Tuning a nanobody against a bacterial universal stress protein

The target is a universal stress protein from Aeromonas allosaccharophila, or possibly one domain of it. The site is mainly a helix and the loop that follows it, and the binder is a 115-residue nanobody.

Target sequence: MRNNIMLMLQGVDGEHDLFQYATALAKTLNGKLTLVHVIFNQKENARVLNVDIRSSISDRELAIRQKINEWRLSTDIIPNIETLLTDDIGNDLQTLLERCKINLLVIG

Starting nanobody: QVQLQESGGGLVQPGGSLRLSCAASGSTSGIIGIGWYRQPPGKQREWVATIKSSGSLKYADSVKGRFAISRDNAKNTVYLQMNDLKPEDTAVYYCNAIFDMSNSWGQGTQVTVSS

Computed backbone of the complex, before any changes:
Amino acid sequence: MRNNIMLMLQGVDGEHDLFQYATALAKTLNGKLTLVHVIFNQKENARVLNVDIRSSISDRELAIRQKINEWRLSTDIIPNIETLLTDDIGNDLQTLLERCKINLLVIG
Amino acid sequence: QVQLQESGGGLVQPGGSLRLSCAASGSTSGIIGIGWYRQPPGKQREWVATIKSSGSLKYADSVKGRFAISRDNAKNTVYLQMNDLKPEDTAVYYCNAIFDMSNSWGQGTQVTVSS
Repeated sequence: MRNNIMLMLQGVDGEHDLFQYATALAKTLNGKLTLVHVIFNQKENARVLNVDIRSSISDRELAIRQKINEWRLSTDIIPNIETLLTDDIGNDLQTLLERCKINLLVIG
Repeated sequence: QVQLQESGGGLVQPGGSLRLSCAASGSTSGIIGIGWYRQPPGKQREWVATIKSSGSLKYADSVKGRFAISRDNAKNTVYLQMNDLKPEDTAVYYCNAIFDMSNSWGQGTQVTVSS
């Protein structure tokens, strides 16, 4: 049975080590790797995604995209890439895990 | 859409050399790097070398000192010079054009190192 491994990325420091770990795991298991770039919307201000909040989300999205692109330039396992903009991580993640048929989850 | 065509593969004796070419055509603006990968018989595809659009070069440990990646911008072509070839270098070699959050693969070229 082929493993489908998900790695969640939030744009924080240290995630390159997690990517390298998940890549090595996928290689060892002869599996697939899915990177999920998670962007949180503030729940209490969901309707008010004001310019300041959107600017901060845009900056974080750009930073994590740049990191992912740099990692993709020298990796054995080419990951599938998903972006998750969420104000309810529990439900949205569960839906994503089911849709992508993930059977291993790597979190930091 | 970008199209990638690998060429230059073939049969070579151990210790020999080959030069692979990856010719890019179509929509080539936006490429952030071009990488070479290989898939040995019965094994997973593995990374070999990359040339970034900046000109920076990266190599897998298994090929450092034996392989050299280079680029001819006038021909939209990336090369992989493979020297001191060994039987374990036998694989289908692919080039991959890397874009922001996406990539495109070539069709591959066979390299066989055998006496």

Numbering runs sequentially along each chain, without an antibody scheme. All structures and effects here come from computation, with no experimental measurement. Each variant is compared with the parent sequence, meaning the best design up to that point.

For the T50L/K58P variant, predicted affinity falls relative to the parent sequence. In the binder's CDR2, Thr50 hydrogen bonds to the backbone of target Leu73, and Lys58 to target Ser74. Leucine still rests against Leu73 but cannot make the bond, while proline has no lasting contact. The binder's framework picks up other contacts, apparently too little to compensate.

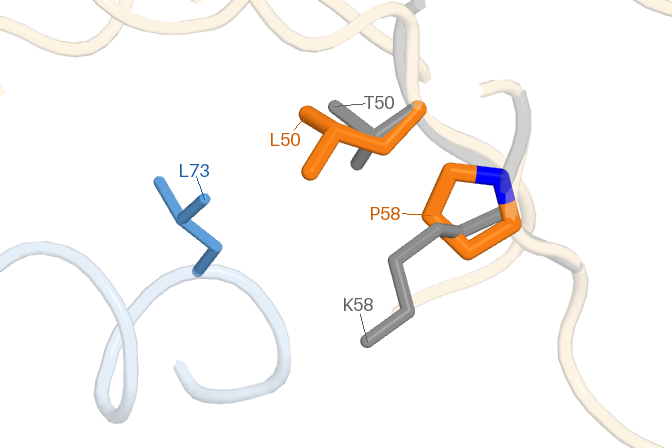
T50L/K58P near target Leu73, with old side chains in gray, new ones in orange and target residues in blue. Only one of the repeated predictions is pictured each time, with dashes for its possible hydrogen bonds; some don't hold up in repeat predictions, and the text doesn't count them.

F99W/D100F renders the binder far less potent in the prediction. In the parent's CDR3, Phe99 hydrogen bonds through its backbone to target Arg72, while Asp100 forms a salt bridge with target Arg65 and a hydrogen bond with Asn69. Phenylalanine can supply neither of the aspartate's interactions. The variant cannot be placed reliably, so its own contacts are unknown.

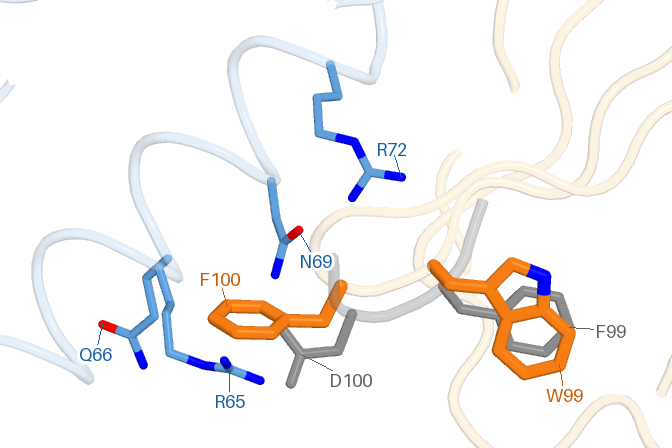
F99W/D100F laid onto the parent's pose, beside target Arg65, Asn69 and Arg72.

Under M101Q/S102I, computed affinity goes down. Binder Met101 lies against target Arg65, Ile68 and Ile81, and its backbone bonds to Asn69. Glutamine gains a hydrogen bond to the backbone of target Pro79 but loses Ile68 and Asn69, and a polar amide may suit this greasy patch poorly. Binder Ile102 keeps the serine's backbone bond to target Arg72.

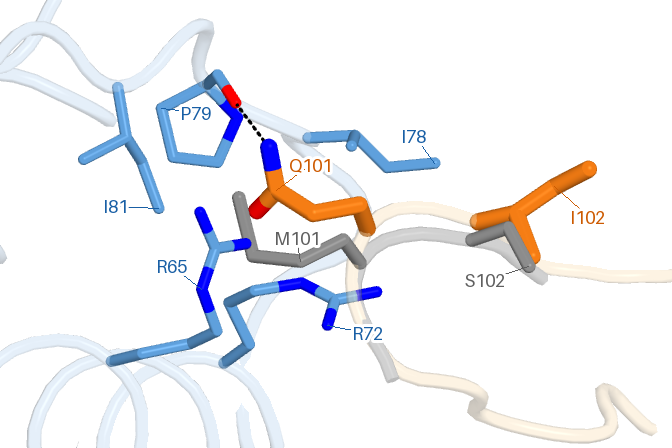
M101Q/S102I with target Arg65, Arg72, Pro79 and Ile81.

T28I/I98K is likely an improvement in predicted binding. Binder position 28, in CDR1, has no stable target contact before or after. In CDR3, Ile98 touches only target Leu73, whereas lysine lies along both Arg72 and Leu73 and hydrogen bonds to the backbone of Thr75. Framework Tyr37 also shifts from target Ile78 to Thr75 and Asp76. The lysine's reach plausibly outweighs its like charge near Arg72, though it is not tested alone. Both substitutions enter the parent sequence.

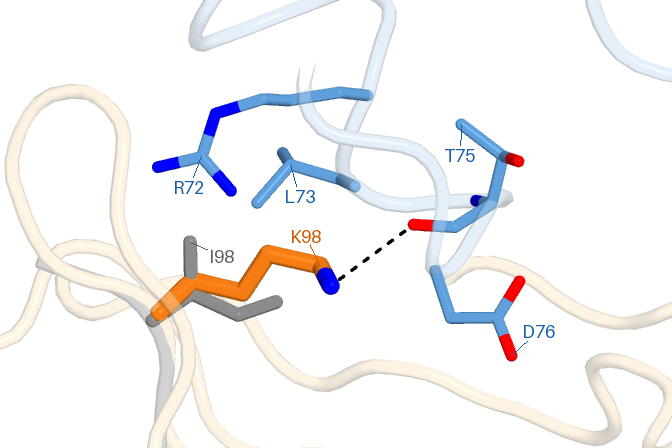
I98K with target Arg72, Leu73, Thr75 and Asp76.

For K98Q/D100Y, the computed call on binding is strongly unfavorable, and no dependable complex emerges. Glutamine is shorter than binder Lys98 and may not reach the backbone of target Thr75. Tyrosine removes the negative charge that binder Asp100 presents to target Arg65. Either could contribute.

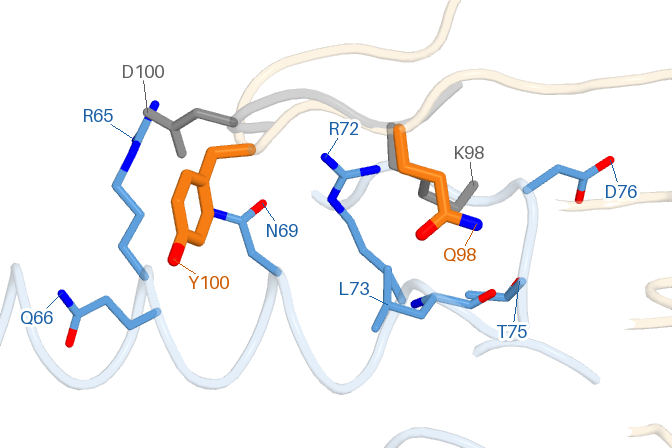
K98Q/D100Y laid onto the parent's pose, near target Arg65, Asn69, Arg72 and Thr75.

With K98I/S102T, predicted affinity falls. Binder Ile98 touches target Leu73 and Ile78 but gives up the lysine's contacts with Arg72 and Thr75, and binder Tyr37 also lets go of Thr75 and Asp76. Binder Thr102 preserves the backbone bond to target Arg72. Since Ile28 is still present, this supports a role for the lysine in the earlier gain, although the threonine clouds the comparison.

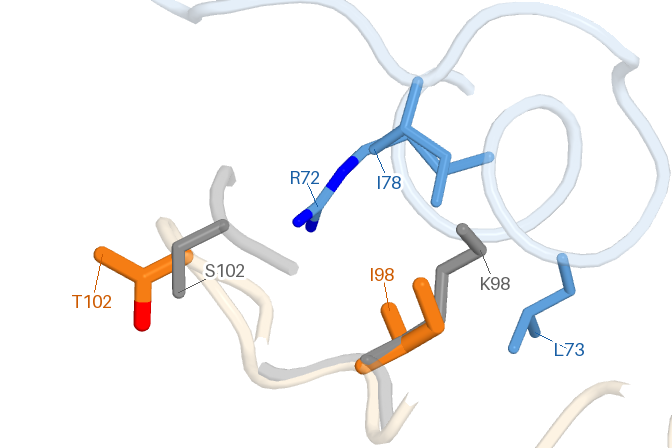
K98I/S102T with target Arg72, Leu73 and Ile78.

K52E/N103S makes the modelled binder less potent. In CDR2, Lys52 forms a salt bridge with target Glu70; glutamate keeps only the Leu73 contact and brings a like charge. In CDR3, Asn103 hydrogen bonds to target Arg72 and the Asp76 backbone and leans on Ile78. Serine, apparently too short, only grazes Arg72 and Ile78.

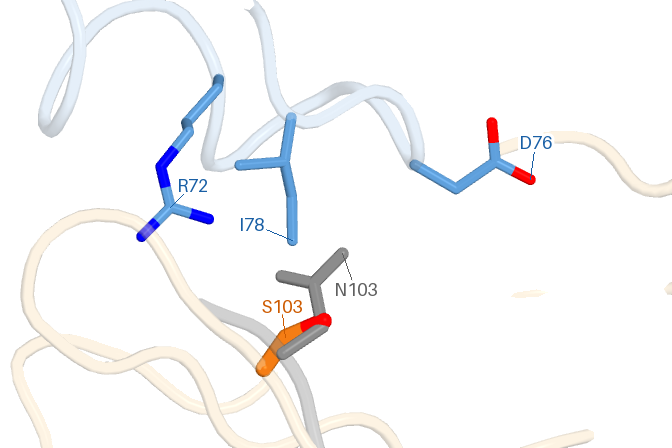
N103S with target Arg72, Asp76 and Ile78.

Under D100A/S102F, expected affinity goes down sharply, and the binder's position becomes uncertain. Alanine cannot replace the bonds from binder Asp100 to target Arg65 and Asn69. Phenylalanine adds considerable bulk at binder position 102, whose backbone meets target Arg72, so crowding may also play a part.

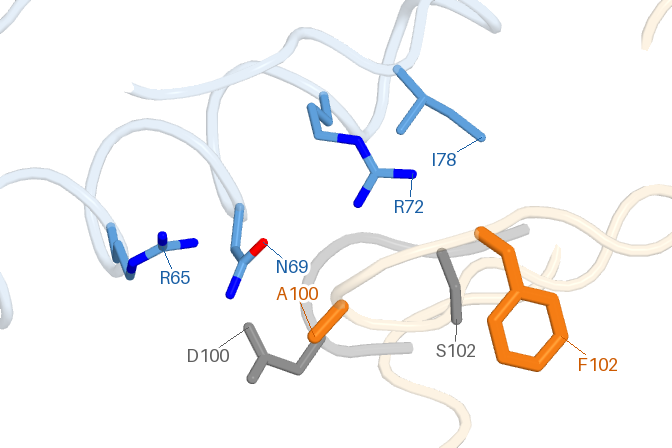
D100A/S102F with target Arg65, Asn69, Arg72 and Ile78.

G33P/D100H is likely a major setback for predicted binding, with no trustworthy placement on the target. Binder Gly33, in CDR1, only brushes target Leu73, but proline could strain the backbone there. Histidine can hydrogen bond, yet it lacks the negative charge that pairs binder Asp100 with target Arg65.

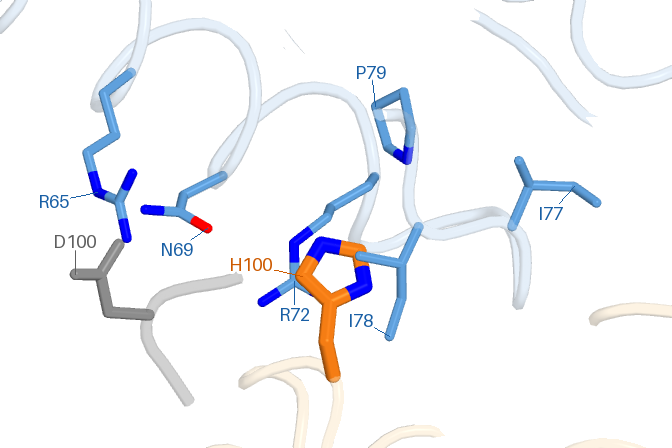
D100H laid onto the parent's pose, near target Arg65, Asn69 and Arg72.

The predicted effect of D100Q/N103F on binding is strongly unfavorable. Glutamine keeps binder position 100 polar but cannot form a salt bridge with target Arg65. Phenylalanine cannot reproduce the hydrogen bonds from binder Asn103 to target Arg72 and Asp76. With the modelled complex unreliable, both explanations remain inferences.

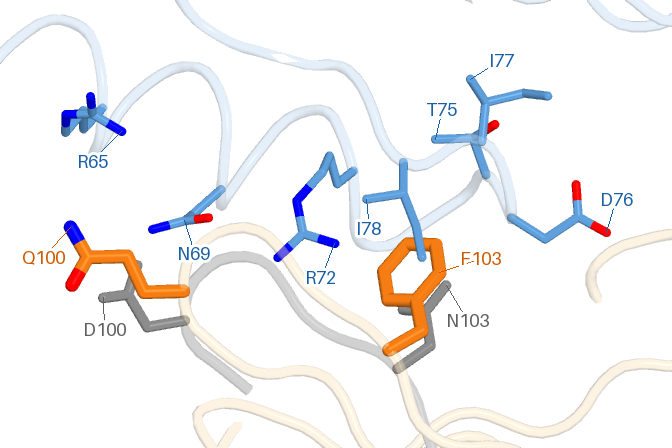
D100Q/N103F with target Arg65, Asn69, Arg72 and Asp76.

For the K98I/M101N variant, computed affinity falls steeply. Binder Ile98 retains only target Leu73. The parent's Met101 spans target Arg65, Ile68, Asn69, Pro79 and Ile81, whereas asparagine makes just glancing contact with Arg65 and Ile78. The drop exceeds that for K98I/S102T, which suggests that vacating the methionine's patch is costly.

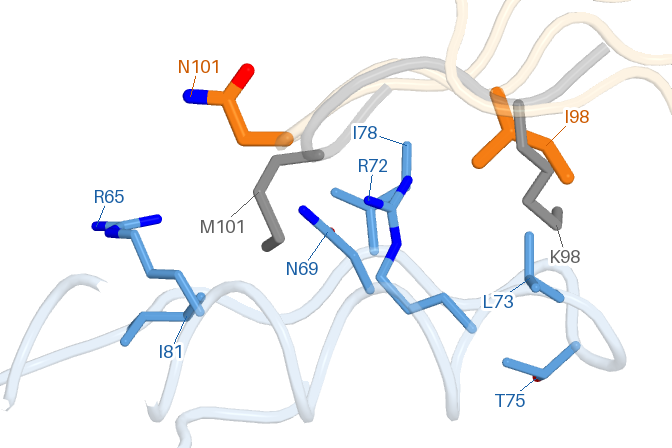
K98I/M101N with target Arg65, Asn69, Leu73, Ile78 and Ile81.

G33T/K52Q leaves the binder predicted to be much less potent, without a credible binding arrangement. Threonine adds a branched side chain where binder Gly33 sits near target Leu73, and glutamine gives up the salt bridge from binder Lys52 to target Glu70. Glutamine could still hydrogen bond, so the contacts do not readily explain the size of the loss.

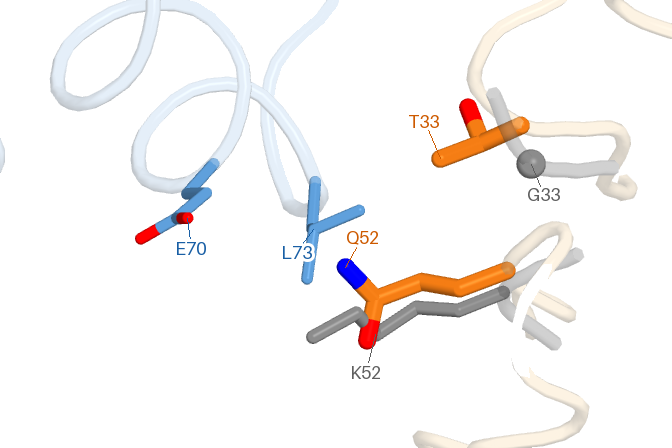
G33T/K52Q with target Glu70 and Leu73.

Under K52F/K98L, modelled affinity drops a long way, and the docking is too uncertain to interpret. Both binder lysines touch target Leu73, which might seem to invite hydrophobic replacements. However, their tips bond to target Glu70 and the Thr75 backbone, and neither phenylalanine nor leucine can do that.

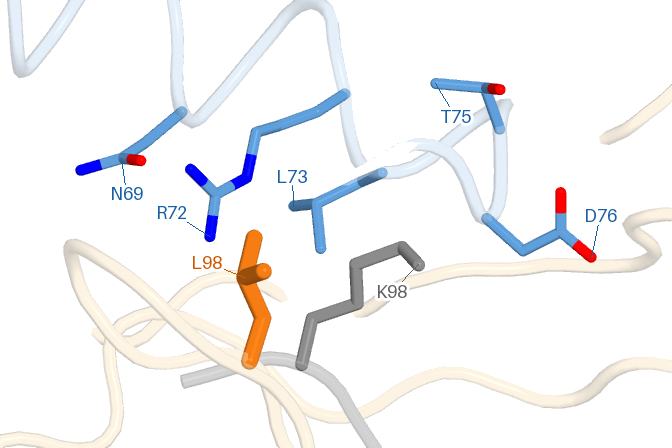
K98L with target Arg72, Leu73, Thr75 and Asp76.

K52H/N103Q is likely an improvement in computed affinity. Binder His52 stays against target Leu73 and meets Glu70 with a hydrogen bond, so a salt bridge appears dispensable there. Binder Gln103 loses the asparagine's bond to target Arg72, but keeps the Asp76 backbone bond and the Ile78 contact while settling against Asp76 itself. The longer amide may fit the loop better, though neither substitution can be credited alone. Both are carried forward.

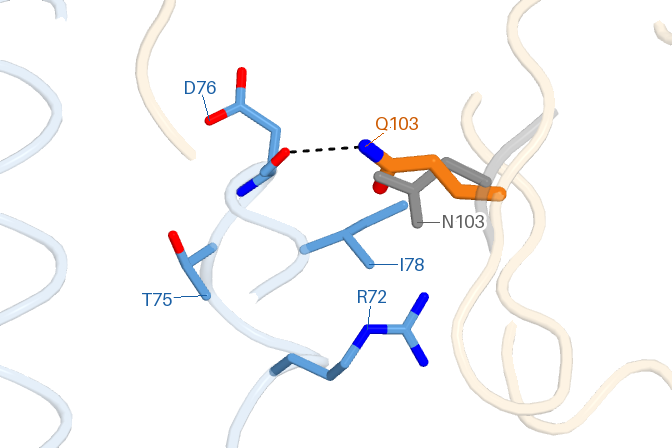
N103Q with target Arg72, Thr75, Asp76 and Ile78.

For D100F/Q103E, the prediction for binding is strongly unfavorable. Binder Phe100 lies against target Arg65, Gln66 and Asn69, but the salt bridge and hydrogen bond are gone. Binder Glu103 retains only target Ile78, probably because it cannot donate a hydrogen bond to the Asp76 backbone and brings negative charge near an acid.

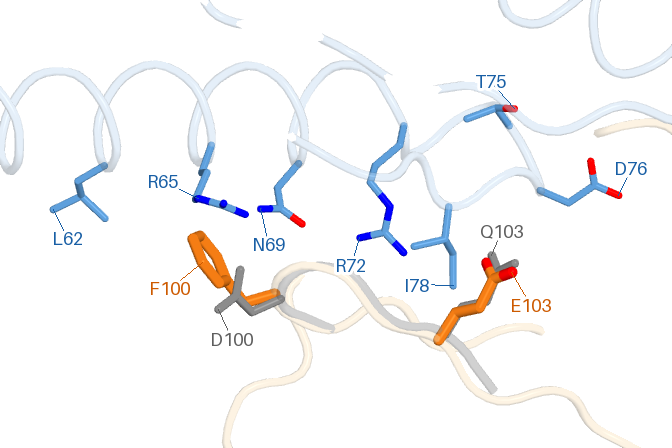
D100F/Q103E with target Arg65, Asn69, Asp76 and Ile78.

With S102D/Q103F, predicted affinity falls sharply. Binder Asp102 keeps the backbone bond to target Arg72 but gains no salt bridge. Binder Phe103 still touches target Asp76 and Ile78, yet loses the glutamine's hydrogen bond. That lost bond and a charge with no evident partner may both contribute.

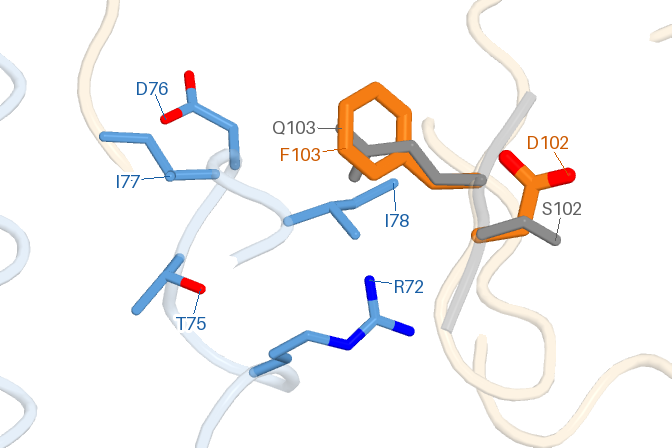
S102D/Q103F with target Arg72, Asp76 and Ile78.

The best design overall carries T28I/K52H/I98K/N103Q. It is predicted to bind far better than the starting nanobody, with moderate confidence in the modelled interface.

Final sequence: QVQLQESGGGLVQPGGSLRLSCAASGSISGIIGIGWYRQPPGKQREWVATIHSSGSLKYADSVKGRFAISRDNAKNTVYLQMNDLKPEDTAVYYCNAKFDMSQSWGQGTQVTVSS

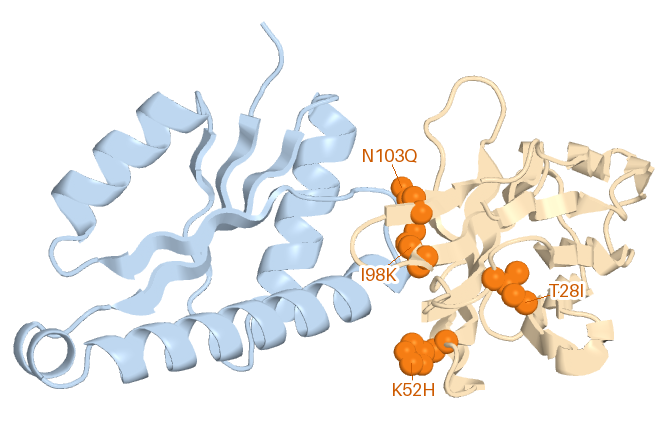
The final complex, with the target in pale blue, the binder in pale orange and the changed side chains as orange spheres.

The predictions favor a binder whose CDR3 combines hydrophobic contact with well-placed polar groups. They favor aspartate at binder position 100, facing target Arg65 and Asn69: every variant replacing it fares far worse, though always alongside another substitution. Position 101 suits a long nonpolar side chain such as methionine over target Ile68, Pro79 and Ile81. Lysine at 98 and glutamine at 103 reach the target backbone at Thr75 and Asp76, while the backbones of binder Phe99 and Ser102 hold target Arg72.

Around target Leu73, the predictions favor keeping binder Gly33 and Thr50, with histidine or lysine at 52 to engage target Glu70. Framework Tyr37 and Trp47 support the same stretch. The changes to avoid, on this computed evidence, are acids at binder positions 52 and 103, polar amides at 101, and hydrophobic replacements that keep a contact but sacrifice its hydrogen bond or salt bridge.